A binder for this site on a tRNA-binding domain-containing protein had to suit two kinds of chemistry at once. Exposed phenylalanine, valine and leucine side chains offered greasy surface to bury, while arginines, a lysine and open loop backbone lay close by and needed polar partners or water.

Target sequence: MEHVNPEPATIDAFMSFDIRVGKITKAEKNEKAIKPAYKLYIDFGSDIGEKQSSAQICQNYTEEQLVGKQILAVVNFPPRRVAGFKSEVLVLAAVCGDQGTVLIQPERDVNLGTRML

Starting nanobody: QVQLQESGGGLEQAGDSLRLSCAASGLEDDDISWGWFRQAPGKEREFVAYIFVIIDFTYYTNSVKGRFTISRDNAKNTVYLQMNSLKPEDTAVYYCARSDAFSFSWRASLFDYWGQGTQVTVSS

This is the structural model for those sequences.
Amino acid sequence: MEHVNPEPATIDAFMSFDIRVGKITKAEKNEKAIKPAYKLYIDFGSDIGEKQSSAQICQNYTEEQLVGKQILAVVNFPPRRVAGFKSEVLVLAAVCGDQGTVLIQPERDVNLGTRML
Amino acid sequence: QVQLQESGGGLEQAGDSLRLSCAASGLEDDDISWGWFRQAPGKEREFVAYIFVIIDFTYYTNSVKGRFTISRDNAKNTVYLQMNSLKPEDTAVYYCARSDAFSFSWRASLFDYWGQGTQVTVSS
């Protein structure tokens, strides 16, 4: 249980994160990960293109459930190699303890690459 | 094989300061986030401090905010916990944790690697 009271946010800080809608086109288990994780391949539309991420979401999702699913991700962080996999985006999720990690999606499908504001 | 080793624990008086270190070895991947957790006798492990290294973001549990500071040494693959104005209720075994998932969370279940812990004891 976290009792963190951050300083008030600013609009500039919010806008510095480039958060986009993408669609998972492929998911496969990441065999190098200590905790169960998927290697995700995500299409963010023609301007941004395909990006990769490793995400710890195996408790709630199968590969079949993931392919075709729209998600939100931060696309403007520097890439990092994690569990042997180059991760380029941070996929947004609600982390729910015993309920596991639950992806965040647009309420209905939208064009890929749409920016969250 | 990835290993985390805490050091710097000990016996202190209330009001003193102490700096914990956590060194990682056997790593091939970039770090994403680190956390400090603690467990007092007879209590459940609780979150203390978190750093998301990509943007140098830090988070603290309310009871340590303003007194504890988490920091990171990129070159040494090491994270620190500076503990100022120690109180008897800070007495616990302190655990370092590291996540190599590209995710943003300080929940214990999402950390991949854990140290063995270092004892901090604060007397009145």

Residues are numbered sequentially along each chain, not by an antibody scheme. Every structure and change in binding described here was computed, and none was measured. Each variant was built on the best design so far, called the baseline, and compared with it. Changes always refer to the nanobody.

The first variant combined Ile32Gly, Phe52Val and Ser105Arg. Ile32 in CDR1 had rested on the target's Arg80 and Val82, Phe52 in CDR2 on Phe77 and Leu90, and Ser105 in CDR3 had grazed Val95. Predicted affinity was far lower, and no reliable complex emerged. Shrinking two hydrophobic side chains probably removed buried surface, though the arginine may also have contributed.

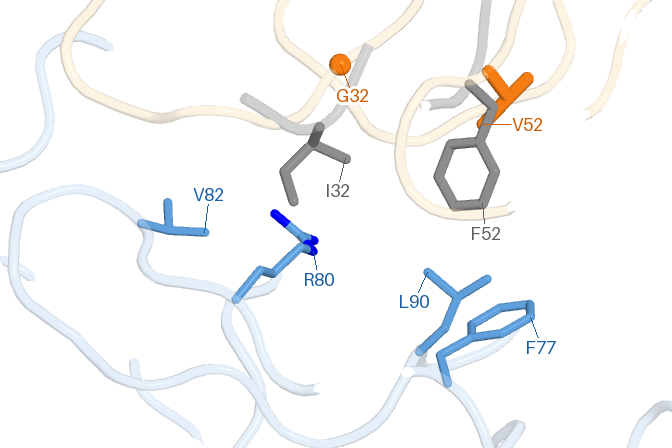
Ile32Gly and Phe52Val beside target Phe77, Arg80, Val82 and Leu90, with old side chains gray, new ones orange and target residues blue. The close-ups each come from a single predicted structure, whose polar contacts are dashed; only those that persist from model to model count as bonds in the text.

Next came Ile54Val, Ser103Asn and Leu110Phe. In CDR2, Ile54 had touched the target's Phe77, Pro78 and Arg80; in CDR3, Ser103 had brushed Leu90 and Leu110 had lain against Val95. Predicted affinity was essentially unchanged, so the baseline stayed. Val54 kept only Phe77, Asn103 hydrogen-bonded to Gln56, and Phe110 still met Val95. The backbone at binder positions 109 and 111 gained bonds to target Lys35, while Phe52 lost Leu90. Gains and losses may have cancelled.

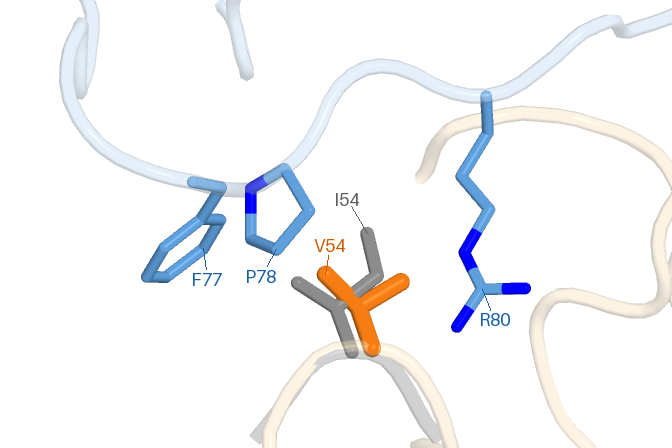
Ile54Val with target Phe77, Pro78 and Arg80.

Ile54Asp, Ser103Asp and Ser105Asp put carboxylates where the old residues had faced the target's Phe77, Leu90 and Val95, respectively. This was expected to reduce affinity greatly. The binding geometry became uncertain, plausibly because stripping water from a charge beside nonpolar groups is costly.

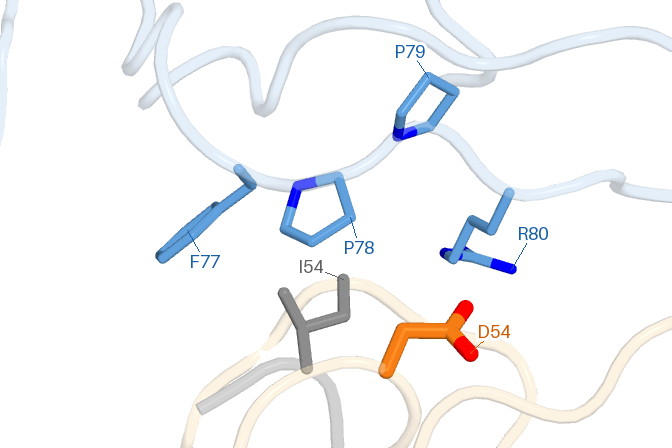
Ile54Asp near target Phe77, Pro78, Pro79 and Arg80.

Asp30Asn was paired with Tyr113Met. Asp30 in CDR1 had lain along the target's Arg80 and hydrogen-bonded to the Arg81 backbone, while Tyr113 in CDR3 had covered Ile34. The variant was inferior by the score and could not be placed with confidence. Losing a negative charge near arginines, or a flat ring against Ile34, could each explain this.

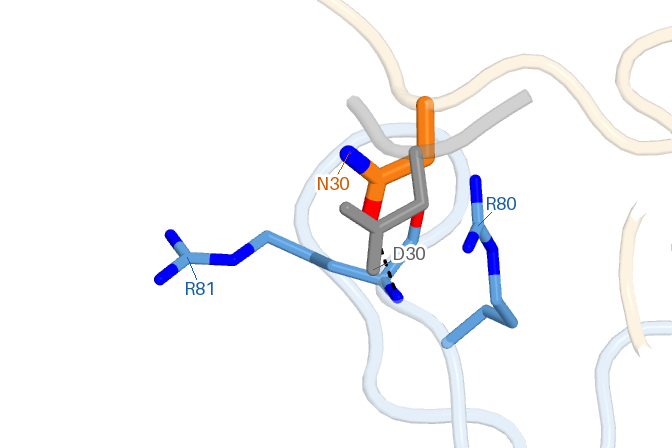
Asp30Asn next to target Arg80 and Arg81.

Another variant carried Ile32Asp and Asp100Glu. Ile32 had leaned on the target's Arg80 and Val82, and Asp100 in CDR3 had only skimmed Val82 and Ala83. Predicted affinity came out lower, with no dependable structure. Despite the nearby arginine, position 32 may need nonpolar bulk more than charge.

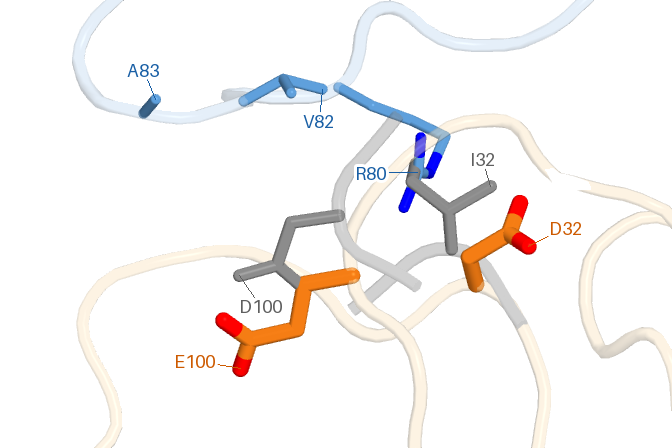
Ile32Asp and Asp100Glu with target Arg80, Val82 and Ala83.

Ile54Tyr, Phe104Leu and Phe111Glu altered the CDR2 contact with the target's Phe77 and Pro78, along with CDR3 rings that had lightly touched Leu90 and Lys35, respectively. By the score, the result was inferior. Its placement was unresolved, but tyrosine may have been too large at 54, or the lost rings may have supported CDR3.

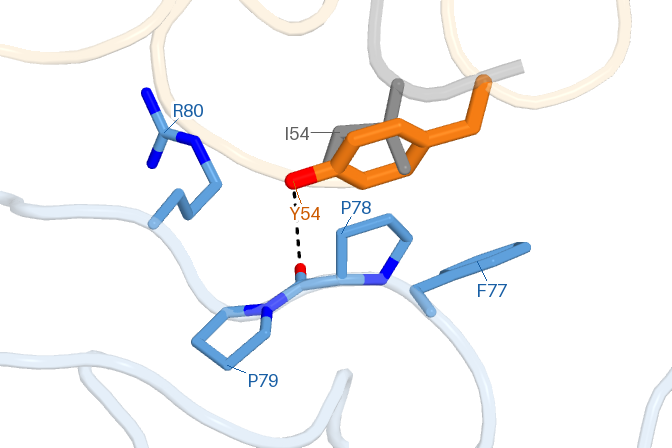
Ile54Tyr beside target Phe77, Pro78, Pro79 and Arg80.

Ile55Phe came with Phe111Asn. Ile55 in CDR2 had nestled against the target's Phe17 and Phe77, whereas Phe111 had scarcely reached Lys35. The pair was expected to reduce affinity sharply and gave no trustworthy complex. Aromatic neighbours do not guarantee room for another ring, though the loss of Phe111 could equally have been responsible.

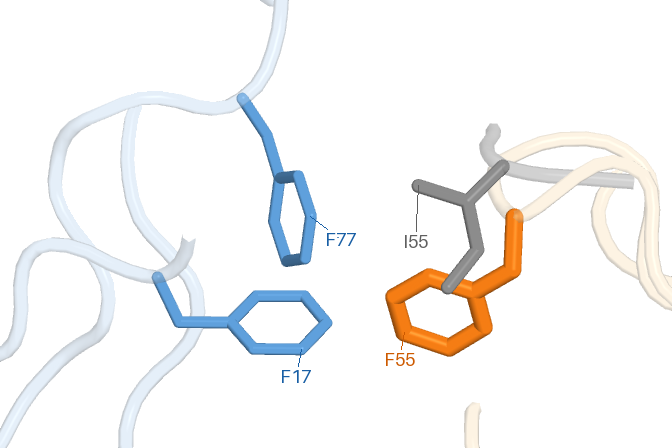
Ile55Phe with target Phe17 and Phe77.

Ile32Phe, Ile54Phe and Ser103Tyr introduced rings where smaller residues had met the target's Val82, Phe77 and Leu90, respectively. Predicted affinity was much lower. No arrangement was convincing, and crowding was a reasonable guess, since every side chain had grown.

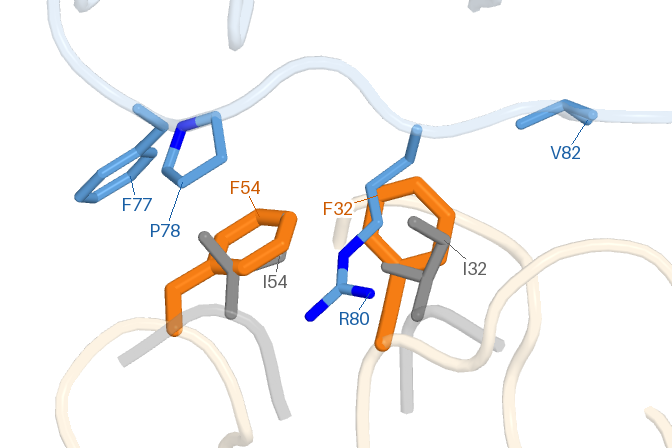
Ile32Phe and Ile54Phe among target Phe77, Pro78, Arg80 and Val82.

The following variant held Asp30Ile, Ile55Val and Asp100Leu. Asp30 had bonded to the target's Arg81 backbone, Ile55 had touched Phe17 and Phe77, and Asp100 had sat at the fringe of Val82 and Ala83. It proved far inferior by the score, without a credible docking. Removing acids from beside a basic loop may have hurt, as may trimming Ile55.

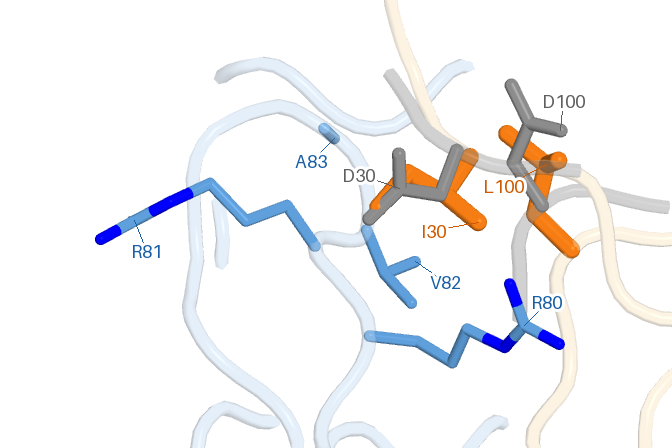
Asp30Ile and Asp100Leu near target Arg80, Arg81, Val82 and Ala83.

Trp106Lys and Asp112Tyr both fell in CDR3, where Trp106 had glanced off the target's Glu2 and Asp112 had hydrogen-bonded to Gln56. Predicted affinity was far lower and the pose unreliable. Tyrosine may have been too bulky at 112, or the tryptophan may have helped shape the loop.

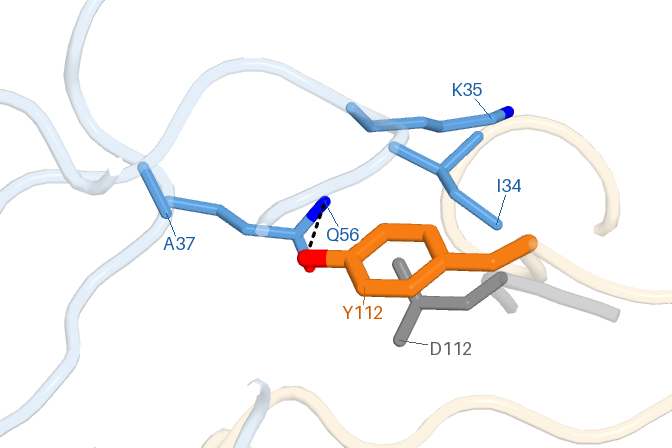
Asp112Tyr with target Ile34, Lys35, Ala37 and Gln56.

Asp30Arg, Asp31Arg and Ile54Pro replaced three residues that had all approached the target's Arg80, Asp31 only marginally. Together they were expected to reduce affinity severely. With no firm structure to inspect, the likely causes were repulsion between arginines and proline's restriction of the CDR2 backbone.

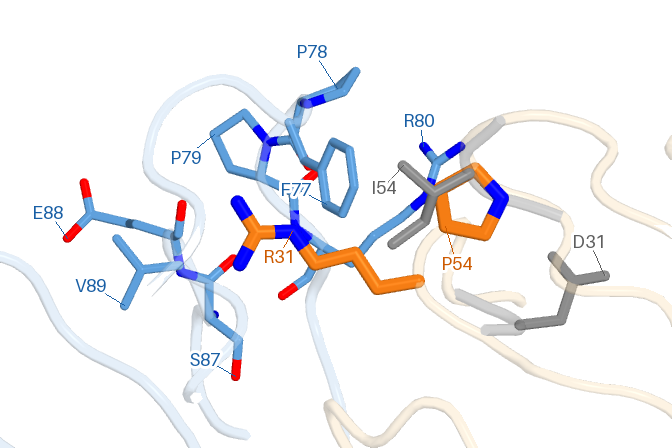
Ile54Pro and Asp31Arg, laid onto the baseline pose, near target Phe77, Pro78, Arg80 and Val89.

Phe102Leu, Leu110Met and Asp112Tyr were then combined. Phe102 in CDR3 had sat among the target's Arg80, Ser87, Val89 and Leu90, with Leu110 on Val95 and Asp112 bonded to Gln56. The score rated this variant far inferior, and its binding mode was indeterminate. Leucine might have underfilled the ring's niche, but the recurring Tyr112 was also suspect.

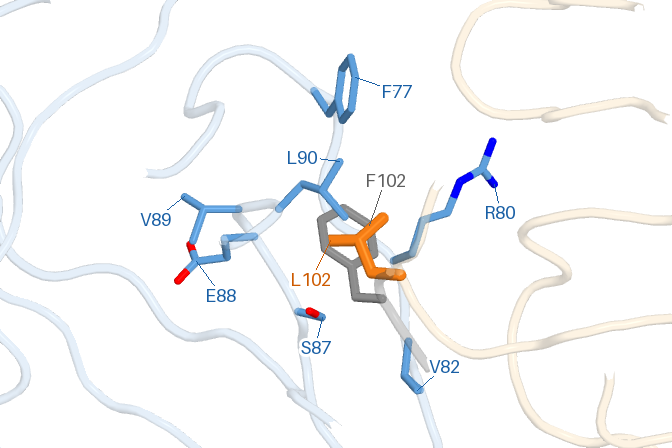
Phe102Leu amid target Phe77, Arg80, Ser87, Val89 and Leu90.

Asp30Pro and Ser103Gly changed a residue whose backbone had paired with the target's Arg81 and another at the edge of Leu90. Predicted affinity was much lower, and the complex was poorly defined. Proline lacks both the charge and the backbone NH of aspartate, while glycine could have loosened CDR3.

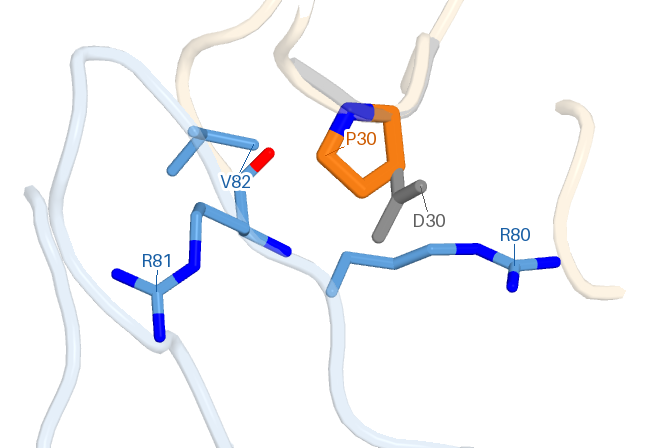
Asp30Pro, superimposed on the baseline pose, beside target Arg80, Arg81 and Val82.

Ile54Val returned alongside Ser109Asp and Asp112Ala. Ile54 had touched the target's Phe77, Pro78 and Arg80, Ser109 in CDR3 had just reached Lys35, and Asp112 had bonded to Gln56. This set was expected to enhance affinity greatly, and it became the baseline. Val54 retained Phe77 and Pro78, Asp109 hydrogen-bonded through its backbone to Lys35, and Ala112 settled against Ile34. The binder's Asp100 now met Ala33 and bonded to the Ile34 backbone. In exchange, Phe52 lost Leu90, Arg107 lost its bond to the Val95 backbone, and binder Lys76 came near the like-charged Arg80. A small residue at 112 and an acid near Lys35 may have seated CDR3 better, although no change was tested alone.

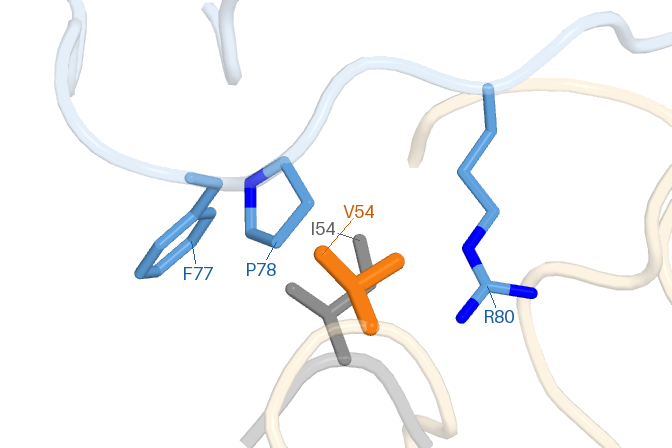
Ile54Val against target Phe77, Pro78 and Arg80.

On that baseline came Ser105Val and Leu110Phe. Ser105 had grazed the target's Val95, and Leu110 by then lay against Gln56, bonding to it through the backbone. The variant was superior by the score and was kept. Phe110 preserved the Gln56 contacts and also reached Val95, which Val105 still only brushed. The binder's Phe102 gained a backbone pairing with target Ser54, and Tyr59 bonded to the His3 backbone. The larger ring plausibly bridged Gln56 and Val95, but Phe110 had also appeared in the earlier neutral variant, so any benefit may have depended on its neighbours.

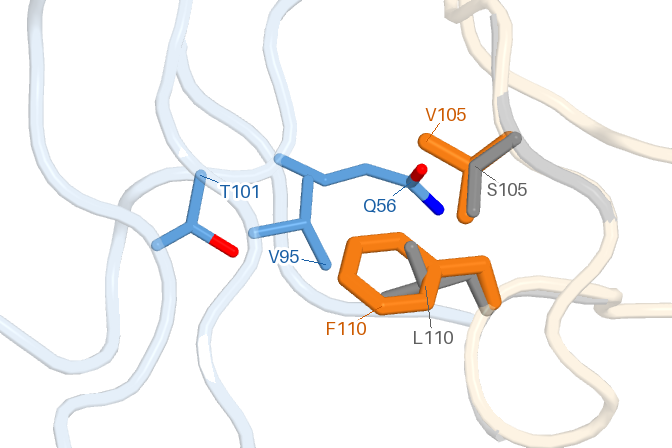
Leu110Phe and Ser105Val with target Gln56, Val95 and Thr101.

This was the best design overall, carrying Ile54Val, Ser105Val, Ser109Asp, Leu110Phe and Asp112Ala. Its modelled interface was confident, and its predicted affinity was far higher than at the start.

Final nanobody: QVQLQESGGGLEQAGDSLRLSCAASGLEDDDISWGWFRQAPGKEREFVAYIFVVIDFTYYTNSVKGRFTISRDNAKNTVYLQMNSLKPEDTAVYYCARSDAFSFVWRADFFAYWGQGTQVTVSS

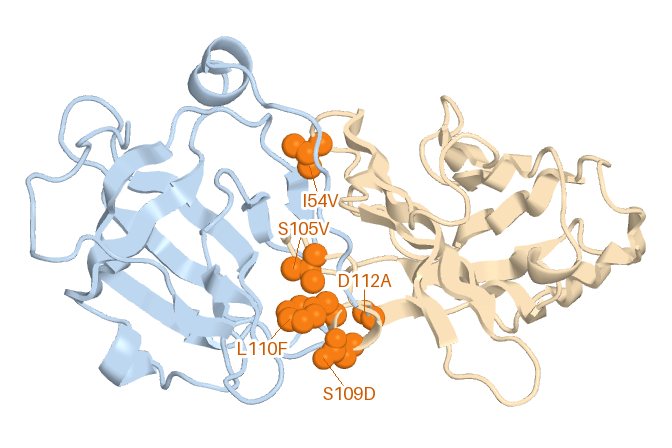
The final complex, with the target pale blue, the binder pale orange and side chains that differ from the start as orange spheres.

Because changes always came in groups, the preferences at individual positions remain inferences. The predictions favored an acidic CDR1, with Asp29 and Asp30 bonding to the backbone of the target's Arg81 to Gly84 stretch, Asp31 forming a salt bridge with Arg80, and Ile32 covering Val82. Target Phe77 was best served by Phe52 and medium-sized aliphatic residues at 54 and 55. In CDR3, the predictions favored Phe102 against Val89 and Leu90, Phe110 across Gln56 and Val95, acids at 100 and 109 by the Ala33 to Lys35 loop, and a small residue at 112 joining Tyr113 on Ile34. They argued against removing the CDR1 acids, placing charge on the hydrophobic patches, introducing proline or glycine at loop contacts, and adding rings at 32, 54, 55 or 112.